Designing a minibinder for a bacterial four helix bundle protein

The target was a four helix bundle protein from bacteria.

Target sequence: MLKSFRELEVWQKAHVVVLDIYRITDSFPERERFGITAQLRRAGASVPANIAEGFARRTTREFLQSLAVANGSLEETRYFLLLSRDLRYLRAPDYEKVERQCDSVAQMLAALSRSLANRSRAVSETRVAGRGSRVATAANKETKGR

Starting binder sequence: SILGNPRALMLFLQGLVEIAERHGDPENARILREVYEELAAAPPDDAPARVVAQIYVLAAGRRYGVDLEEVLRRQAAR

Predicted starting complex, target first:
Amino acid sequence: MLKSFRELEVWQKAHVVVLDIYRITDSFPERERFGITAQLRRAGASVPANIAEGFARRTTREFLQSLAVANGSLEETRYFLLLSRDLRYLRAPDYEKVERQCDSVAQMLAALSRSLANRSRAVSETRVAGRGSRVATAANKETKGR
Amino acid sequence: SILGNPRALMLFLQGLVEIAERHGDPENARILREVYEELAAAPPDDAPARVVAQIYVLAAGRRYGVDLEEVLRRQAAR
Repeated sequence: MLKSFRELEVWQKAHVVVLDIYRITDSFPERERFGITAQLRRAGASVPANIAEGFARRTTREFLQSLAVANGSLEETRYFLLLSRDLRYLRAPDYEKVERQCDSVAQMLAALSRSLANRSRAVSETRVAGRGSRVATAANKETKGR
Repeated sequence: SILGNPRALMLFLQGLVEIAERHGDPENARILREVYEELAAAPPDDAPARVVAQIYVLAAGRRYGVDLEEVLRRQAAR
């Protein structure tokens, strides 16, 4: 039961951002249907999609790679939100709300990526045998150069 | 969700440390202890610490093939 990316708070918050993006872009000019509307929706949806994909992967390294893509898509989303405000498609209060939501997701992604990278590096440095078990991870904090 | 509760996350982590040790995985047991300590030291509403703990709980449950709800029940009964 507790197995799905749906249980991850970072995914849940990113999903809410996507829902808000669809709501606010619904009122964008029709001429932007294949322009900023499409780009903002694509970039926004990529964030929770890559979190979900990364969670399904088998290794920490693969998860980190997907989280890096999610973070890049989040920054792209933040740019298009800013552009939408400056073009006056998006009112300042709506921009500020969604931007705060994006910032919250960014902080969660950064913390998760740092934790996984620090512990993955220690695991890789100490892993000698095959996959599966590993003790390789026990050295993480003590060897991470704290 | 129960994974949003820091106290539940701490119970999950305690149980998963023991499970990791039984699986001969002392490195992961140490990592899970470190995550526990980080969560315990964080402010109660610290989302970053909570999100990190969520990932390690779910990953360890998958790694050891355990029922996380049972892990919680056993730890809560102590």

All structures and effects on binding were computed predictions rather than measurements.

With the starting binder as the baseline, the first variant was R30V+Y56M. Binder R30 had no steady target contact, while Y56 hydrogen-bonded to target S115, including its backbone, and lay against target R119. Computationally, the variant bound very unfavorably compared with the baseline, which was kept. V30 found no partner, and M56 only grazed target S115, L116 and R119. Methionine lacks both ring and hydroxyl, the likely source of the loss.

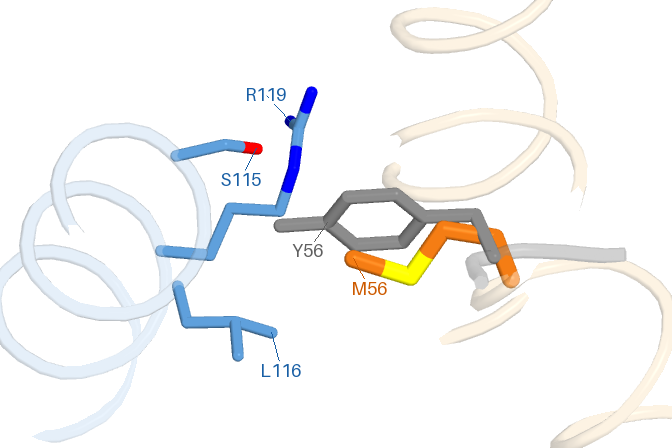
Y56M beside target S115, L116 and R119, with the old side chain gray, the new one orange and target residues blue. Each close-up shows one of several predicted models, with close polar atoms joined by dashes; a bond that most other predictions lack is treated as absent in the text.

Next came I31L+V51F+R62Q. Binder I31 rested on target R119, V51 on target E9, V10 and M108, and R62 hydrogen-bonded to the backbone of target F55. Relative to the baseline, these mutations made a much poorer predicted binder and were dropped. The binder shifted, L31 merely brushed target V123, F51 lost target V10, and Q62 had no steady contact. Phenylalanine may have been too bulky, and glutamine too short.

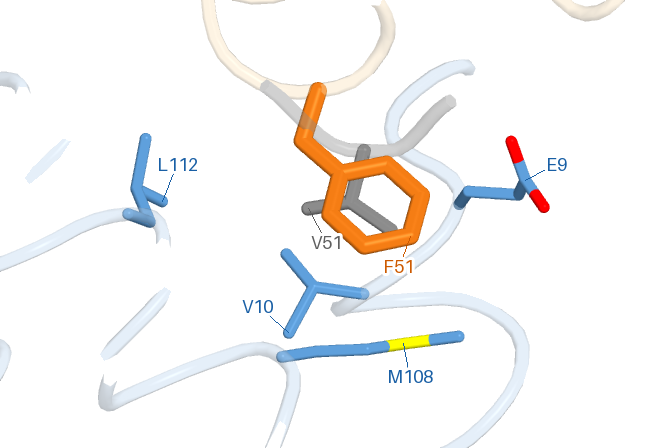
V51F with target E9, V10, M108 and L112.

D25M+I31E+E34Y changed a binder loop residue without steady contacts and two helix 2 neighbors of target R119: I31 packed against it and E34 formed a salt bridge. The binder ended up binding far worse in the prediction. E31 took over the bridge but approached the like-charged target E142, while M25 and Y34 had no partners. The pose moved and binder Y56 lost its bond to the target S115 backbone, suggesting that relocating the charge disturbed neighboring contacts.

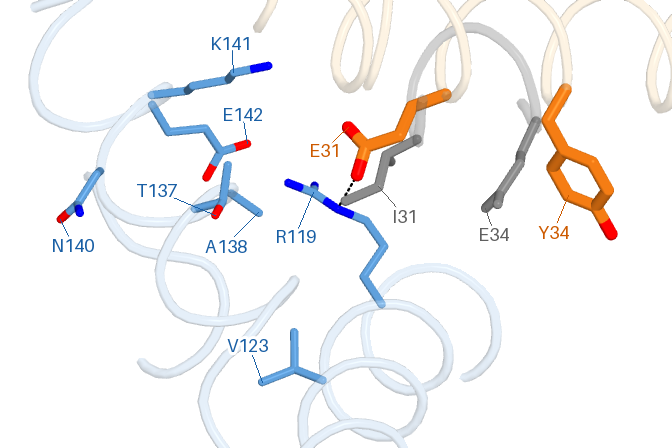
I31E+E34Y with target residues including R119, V123 and E142.

In L3I+R30Y+E34M, the binder's L3 had touched target E7, R30 had no steady partner, and E34 had paired with target R119. This variant behaved as a compromised binder in the model, and the baseline stayed. In a shifted pose, I3 touched target L2 and E7, Y30 remained unengaged, and M34 scarcely reached the arginine. Losing the charge pair was a plausible cause.

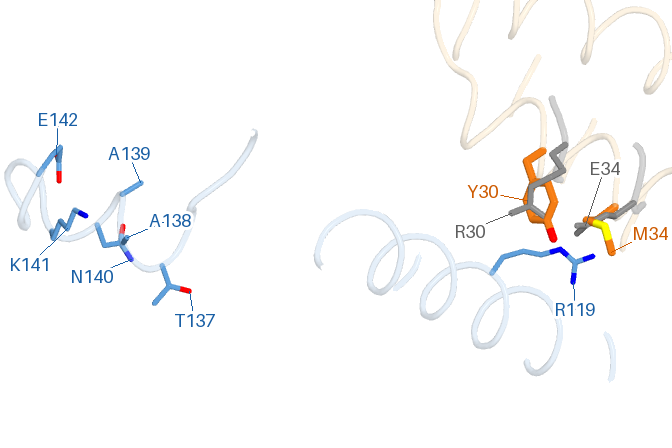
R30Y+E34M with target R119 and T137 through E142.

E34G+Y56F altered the binder's salt bridge to target R119 and the tyrosine bonded to target S115. This sequence was predicted to bind the target far more loosely. G34 hardly touched target R119, and F56 packed against target L116 and R119 without hydrogen bonds. A ring alone apparently could not sustain this patch, although the missing hydroxyl could not be separated from the missing acid or from glycine's tendency to weaken helices.

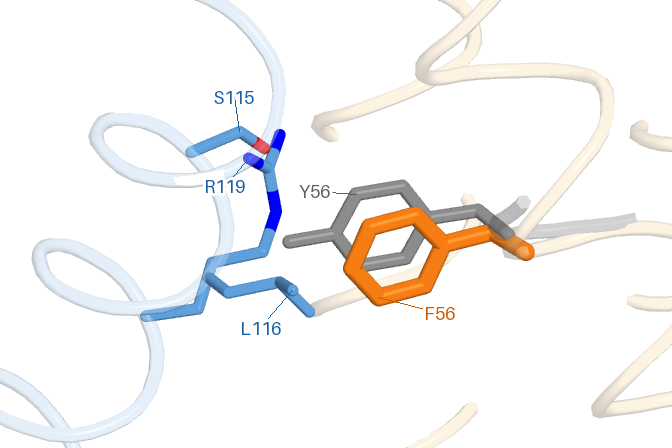
Y56F with target S115, L116 and R119.

E34A+V52L+Y56V changed those same binder positions plus V52, which sat against target A111 and S115. The computed binding compared very unfavorably with the baseline. No reliable pose emerged, so new contacts could not be assigned. Removing the salt bridge and hydrogen bonds while enlarging a packed side chain may have left too little to position the binder.

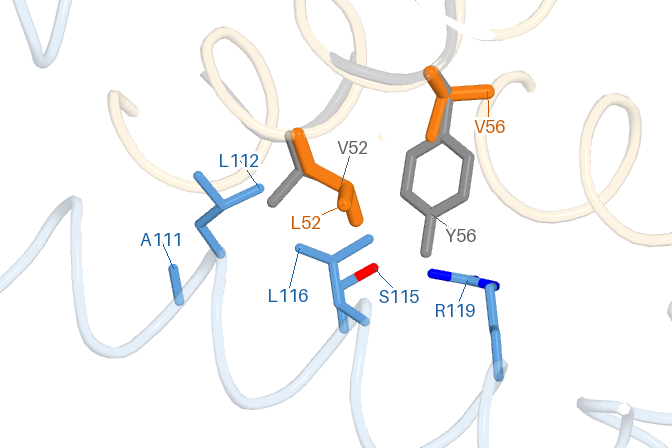
V52L+Y56V laid onto the earlier design's pose, with target A111, L112, S115, L116 and R119.

E27H+V35D involved two residues of binder helix 2, E27 without steady contact and V35 just brushing target R119. The pair made a far poorer binder in the prediction. H27 reached target V123 and D35 formed a salt bridge with target R119, but the binder moved and its Y56 lost the bond to the target S115 backbone. Another acid near this arginine perhaps pulled the interface out of register.

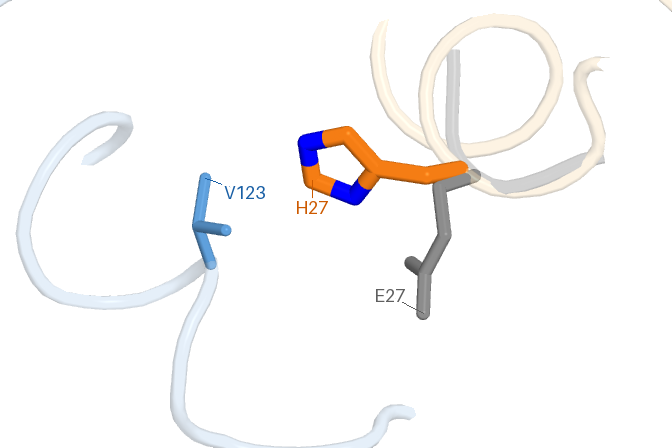
E27H near target V123, with the old binder laid onto the new pose.

V52I+Y56H replaced the binder valine against target A111 and S115 and the tyrosine engaging target S115 and R119. Modelled binding ended up much worse, leaving the starting design as the baseline. I52 contacted target L112 and S115, while H56 only skimmed target S115 and R119. Histidine can form hydrogen bonds, but probably lacked tyrosine's reach.

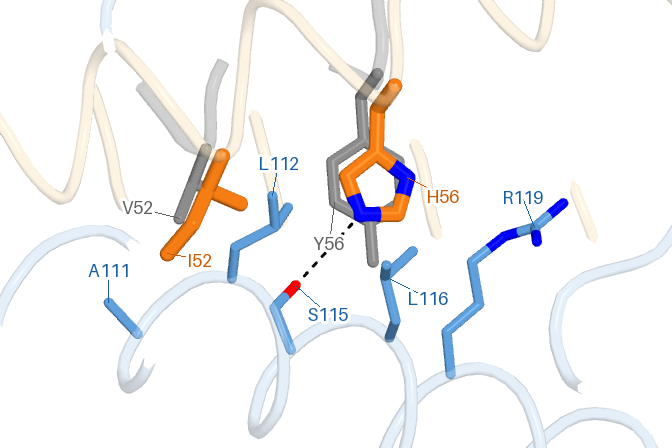
V52I+Y56H with target A111, L112, S115, L116 and R119.

In V51T+R74E, binder V51 had packed against target E9, V10 and M108, whereas R74 in helix 4 had no steady contact. The variant behaved as an improved binder in the model and became the baseline. T51 retained only target M108, but the pose adjusted so that binder A47 and P48 also met that methionine, and P48 reached target Q107. Threonine, valine-sized but polar, may have allowed this reseating. E74 made no steady contact, though an indirect contribution remained possible.

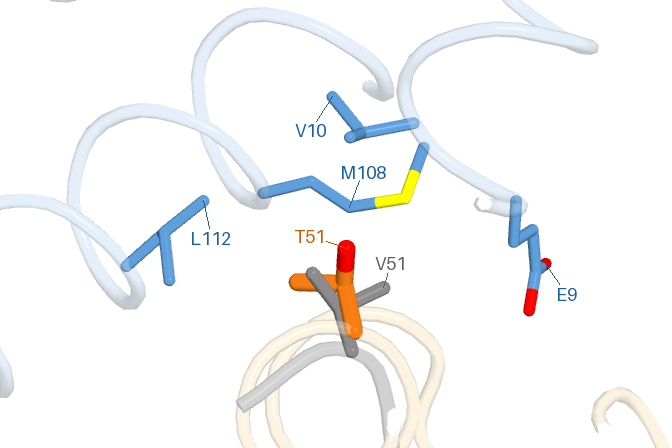
V51T with target E9, V10, M108 and L112.

S1P+E27Q changed the binder's first residue, hydrogen-bonded to target E7, and a glutamate that grazed target V123. The resulting sequence was expected to bind more loosely than the new baseline and was set aside. Q27 settled against target V123, but P1 had no steady partner, and binder P48 left target M108 as the pose shifted. Proline's lack of a hydroxyl may have freed the binder's tip.

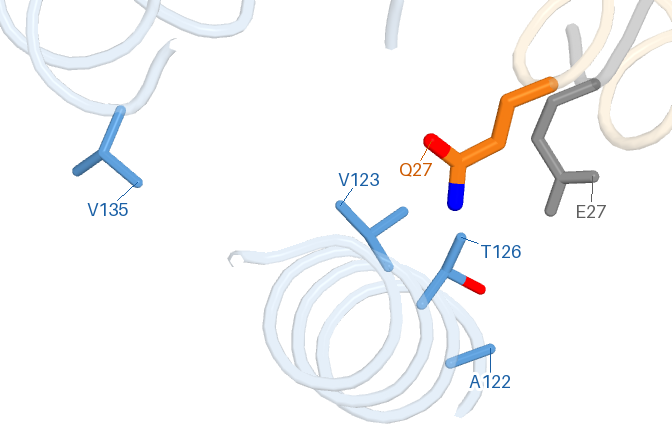
E27Q with target A122, V123, T126 and V135.

M10K+F12L+I55Y combined two binder helix 1 positions, neither in steady contact in the baseline, with I55 of helix 3, which packed against target L8, F55, F63 and L112. Computationally, it bound favorably compared with the baseline, and all three mutations were carried forward. K10 and L12 had no steady contacts. Y55 gave up target L8 but added L116, keeping the other partners. In the adjusted pose, binder T51 hydrogen-bonded to the target V10 backbone and binder L58 reached target E7. The aromatic ring probably filled this hydrophobic patch better, although it was not tested alone.

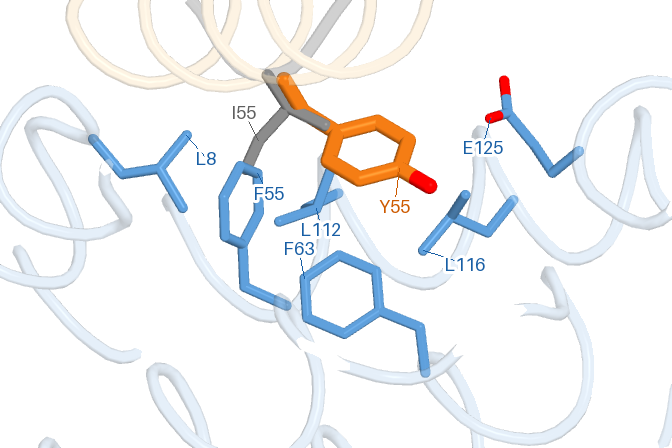
I55Y with target residues including L8, F55, F63, L112 and L116.

E38L+Y55I replaced the binder glutamate paired with target R119 and the tyrosine lying against target F55, F63, L112 and L116. Relative to the baseline, this made a much poorer predicted binder. L38 had no steady partner, I55 traded target L116 for L8, and the shifted binder lost the bond from its T51 to target V10. The reversal fitted a preference for tyrosine, but the lost salt bridge could also have mattered.

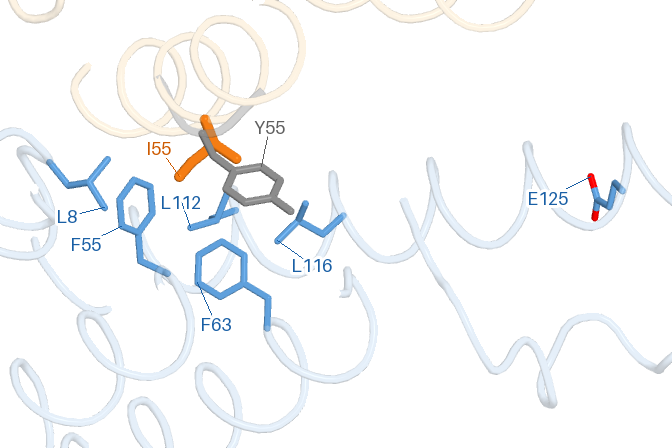
Y55I with target residues including L8, F55, F63, L112 and L116.

In V52F+Y55W+R63D, binder V52 had contacted target A111, L112 and S115, Y55 had occupied the hydrophobic patch, and R63 had lain against the like-charged target R127. The binder ended up far worse in computed binding. F52 and W55 kept their predecessors' partners, while D63 formed no salt bridge. Binder P48 lost target Q107 and M108, and binder T51 lost its bond to target V10, so the larger rings may have propped up the beginning of helix 3.

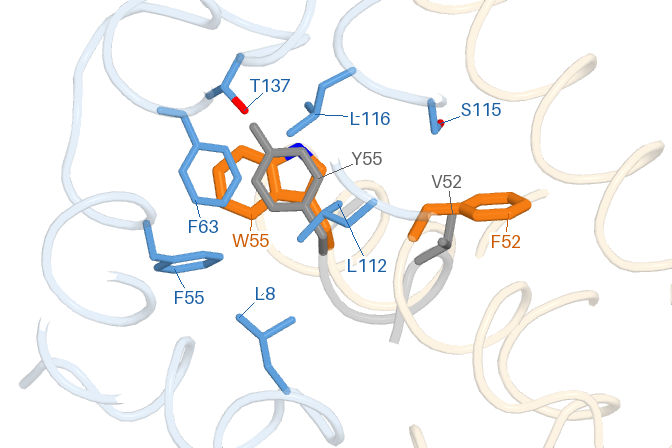
V52F+Y55W with target residues including F55, F63, L112, S115 and L116.

Y55V+R63K again changed the binder tyrosine on the hydrophobic patch and the arginine beside target R127. It behaved as a compromised binder in the prediction and was not kept. V55 touched only target L8 and L112, K63 met target A138, and the shift cost binder T51 its bond to target V10. Valine was probably too small to reach the target's phenylalanines.

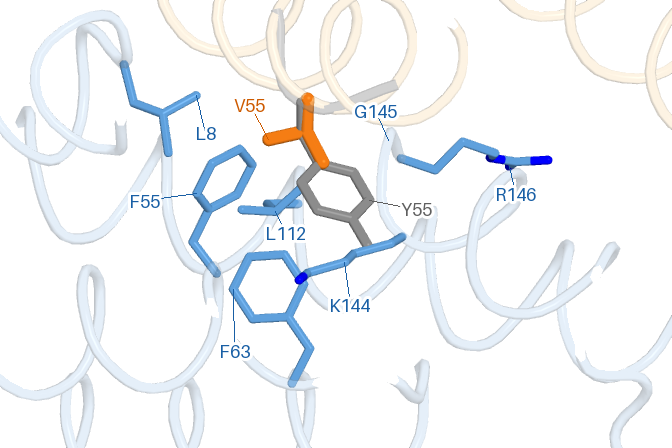
Y55V with target residues including L8, F55, F63 and L112.

S1R+Q54S+R62K altered three hydrogen-bonding binder residues: S1 bonded to target E7, Q54 to the target E9 backbone while touching L8, and R62 to the backbone of target F55, which it also packed against. This sequence was modelled as binding more loosely. The pose moved, R1 and K62 had no steady contacts, and S54 barely met target L8. These bonds seemingly depended on side-chain length and geometry as well as polarity.

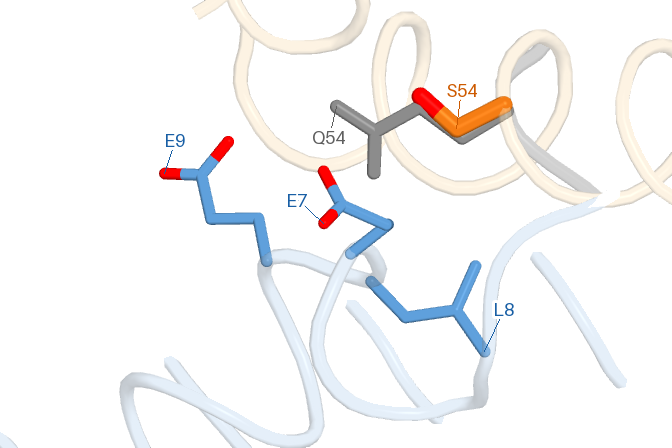
Q54S with target E7, L8 and E9.

E38N+Q54E changed the binder acid paired with target R119 and the glutamine contacting target L8 and the E9 backbone. Its computed binding compared very unfavorably with the baseline. N38 lost contact, and E54 kept the backbone bond but placed a negative charge beside target E9. The binder shifted and its E34 also lost target R119. Removing an attraction while adding a repulsion likely explained the drop.

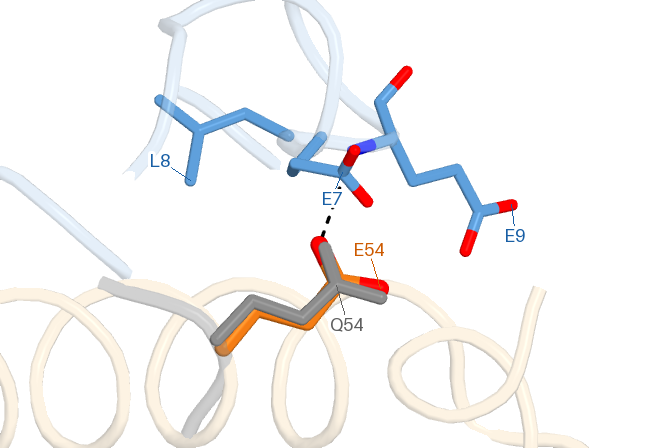
Q54E with target E7, L8 and E9.

In L3I+R30M+L58D, binder L3 had touched target L2 and E7, R30 had grazed target A122, and L58 had nestled among target L2, E7, L8 and F55. These mutations made a far poorer binder in the model. I3 kept only target L2, M30 had no steady contact, and D58 kept target L2 and F55. As the pose shifted, the hydrogen bonds from binder S1 and T51 disappeared. Placing a charge among these mostly nonpolar residues was probably costly.

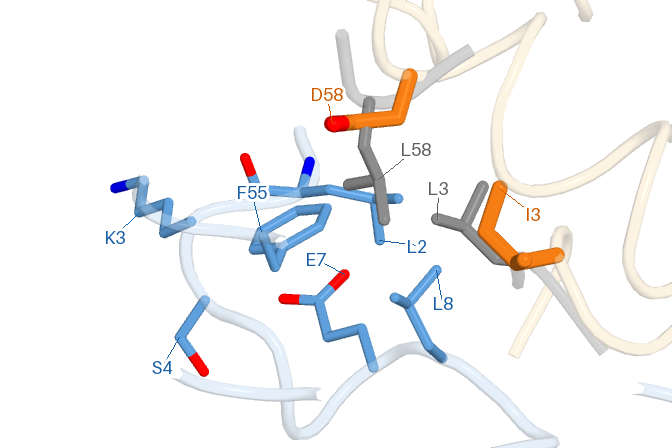
L3I+L58D with target L2, K3, S4, E7, L8 and F55.

I31N+Q54V+L58G replaced binder I31 on target R119, Q54 on target L8 and E9, and L58 among target L2, E7, L8 and F55. Predicted binding ended up much worse. N31 still met target R119, but V54 touched only target L2, which G58 barely reached. The binder moved, losing hydrogen bonds from its S1, T51 and R62. Glycine likely left a cavity, and valine could not reproduce glutamine's bond.

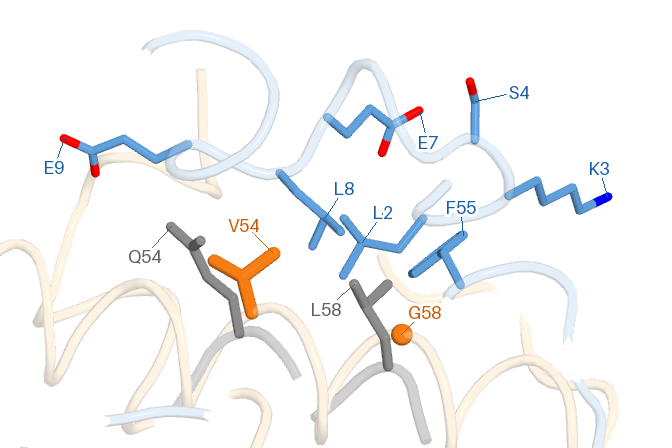
Q54V+L58G with target residues including L2, E7, L8, E9 and F55.

S1L+R50P changed binder S1, hydrogen-bonded to target E7, and R50, which formed a salt bridge with target E9. The variant behaved as a severely compromised binder in the prediction and was discarded. L1 merely packed against target E7, P50 scarcely touched target E9, and binder A47 lost target M108. Besides the two lost polar contacts, proline may have distorted helix 3.

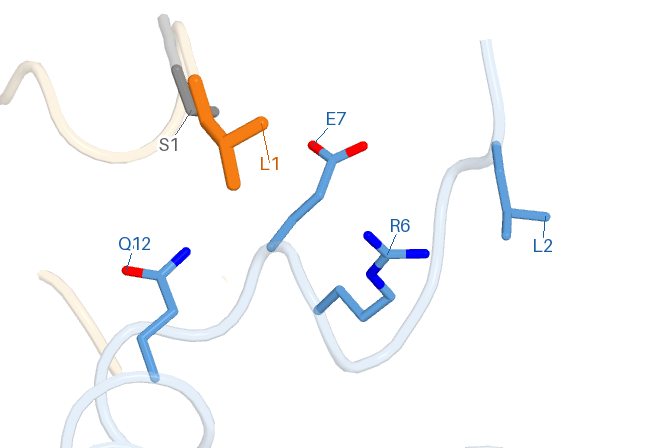
S1L with target L2, R6, E7 and Q12.

The best design overall carried M10K+F12L+V51T+I55Y+R74E. It was predicted to bind far better than the starting binder, with a confidently modelled interface.

Final binder sequence: SILGNPRALKLLLQGLVEIAERHGDPENARILREVYEELAAAPPDDAPARTVAQYYVLAAGRRYGVDLEEVLREQAAR

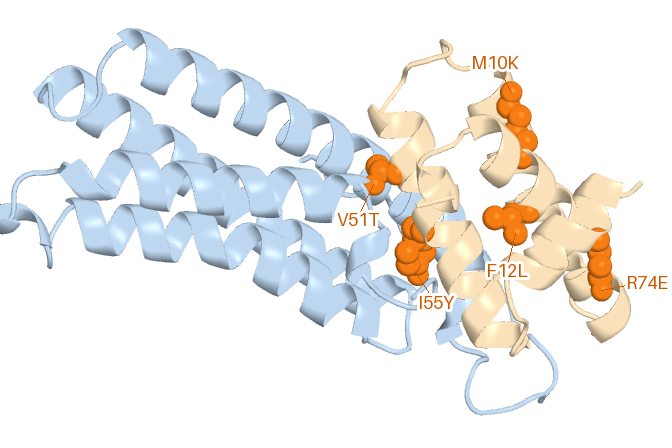
The final complex, with the target pale blue, the binder pale orange and side chains differing from the start as orange spheres.

Because mutations always came in groups, preferences at single positions remained inferences. The predictions favored an interface carried mainly by binder helix 3, with tyrosine at 55 against target F55, F63, L112 and L116, and leucine at 58 against target L2, L8 and F55. They favored compact side chains at binder 51 and 52: threonine beside target M108 and the V10 backbone, and valine against target A111, L112 and S115.

Around this core, the predictions favored precisely placed polar groups: binder Y56 for target S115, Q54 and R50 for target E9, R62 for the target F55 backbone, and S1 for target E7. Target R119 was best served by binder glutamates at 34 and 38, with isoleucine at 31. The predictions argued against bulky rings at binder 51 or 52, acids at 54 or 58, small residues at 55 or 58, proline at 50, replacing Y56, and removing, moving or adding acids around target R119.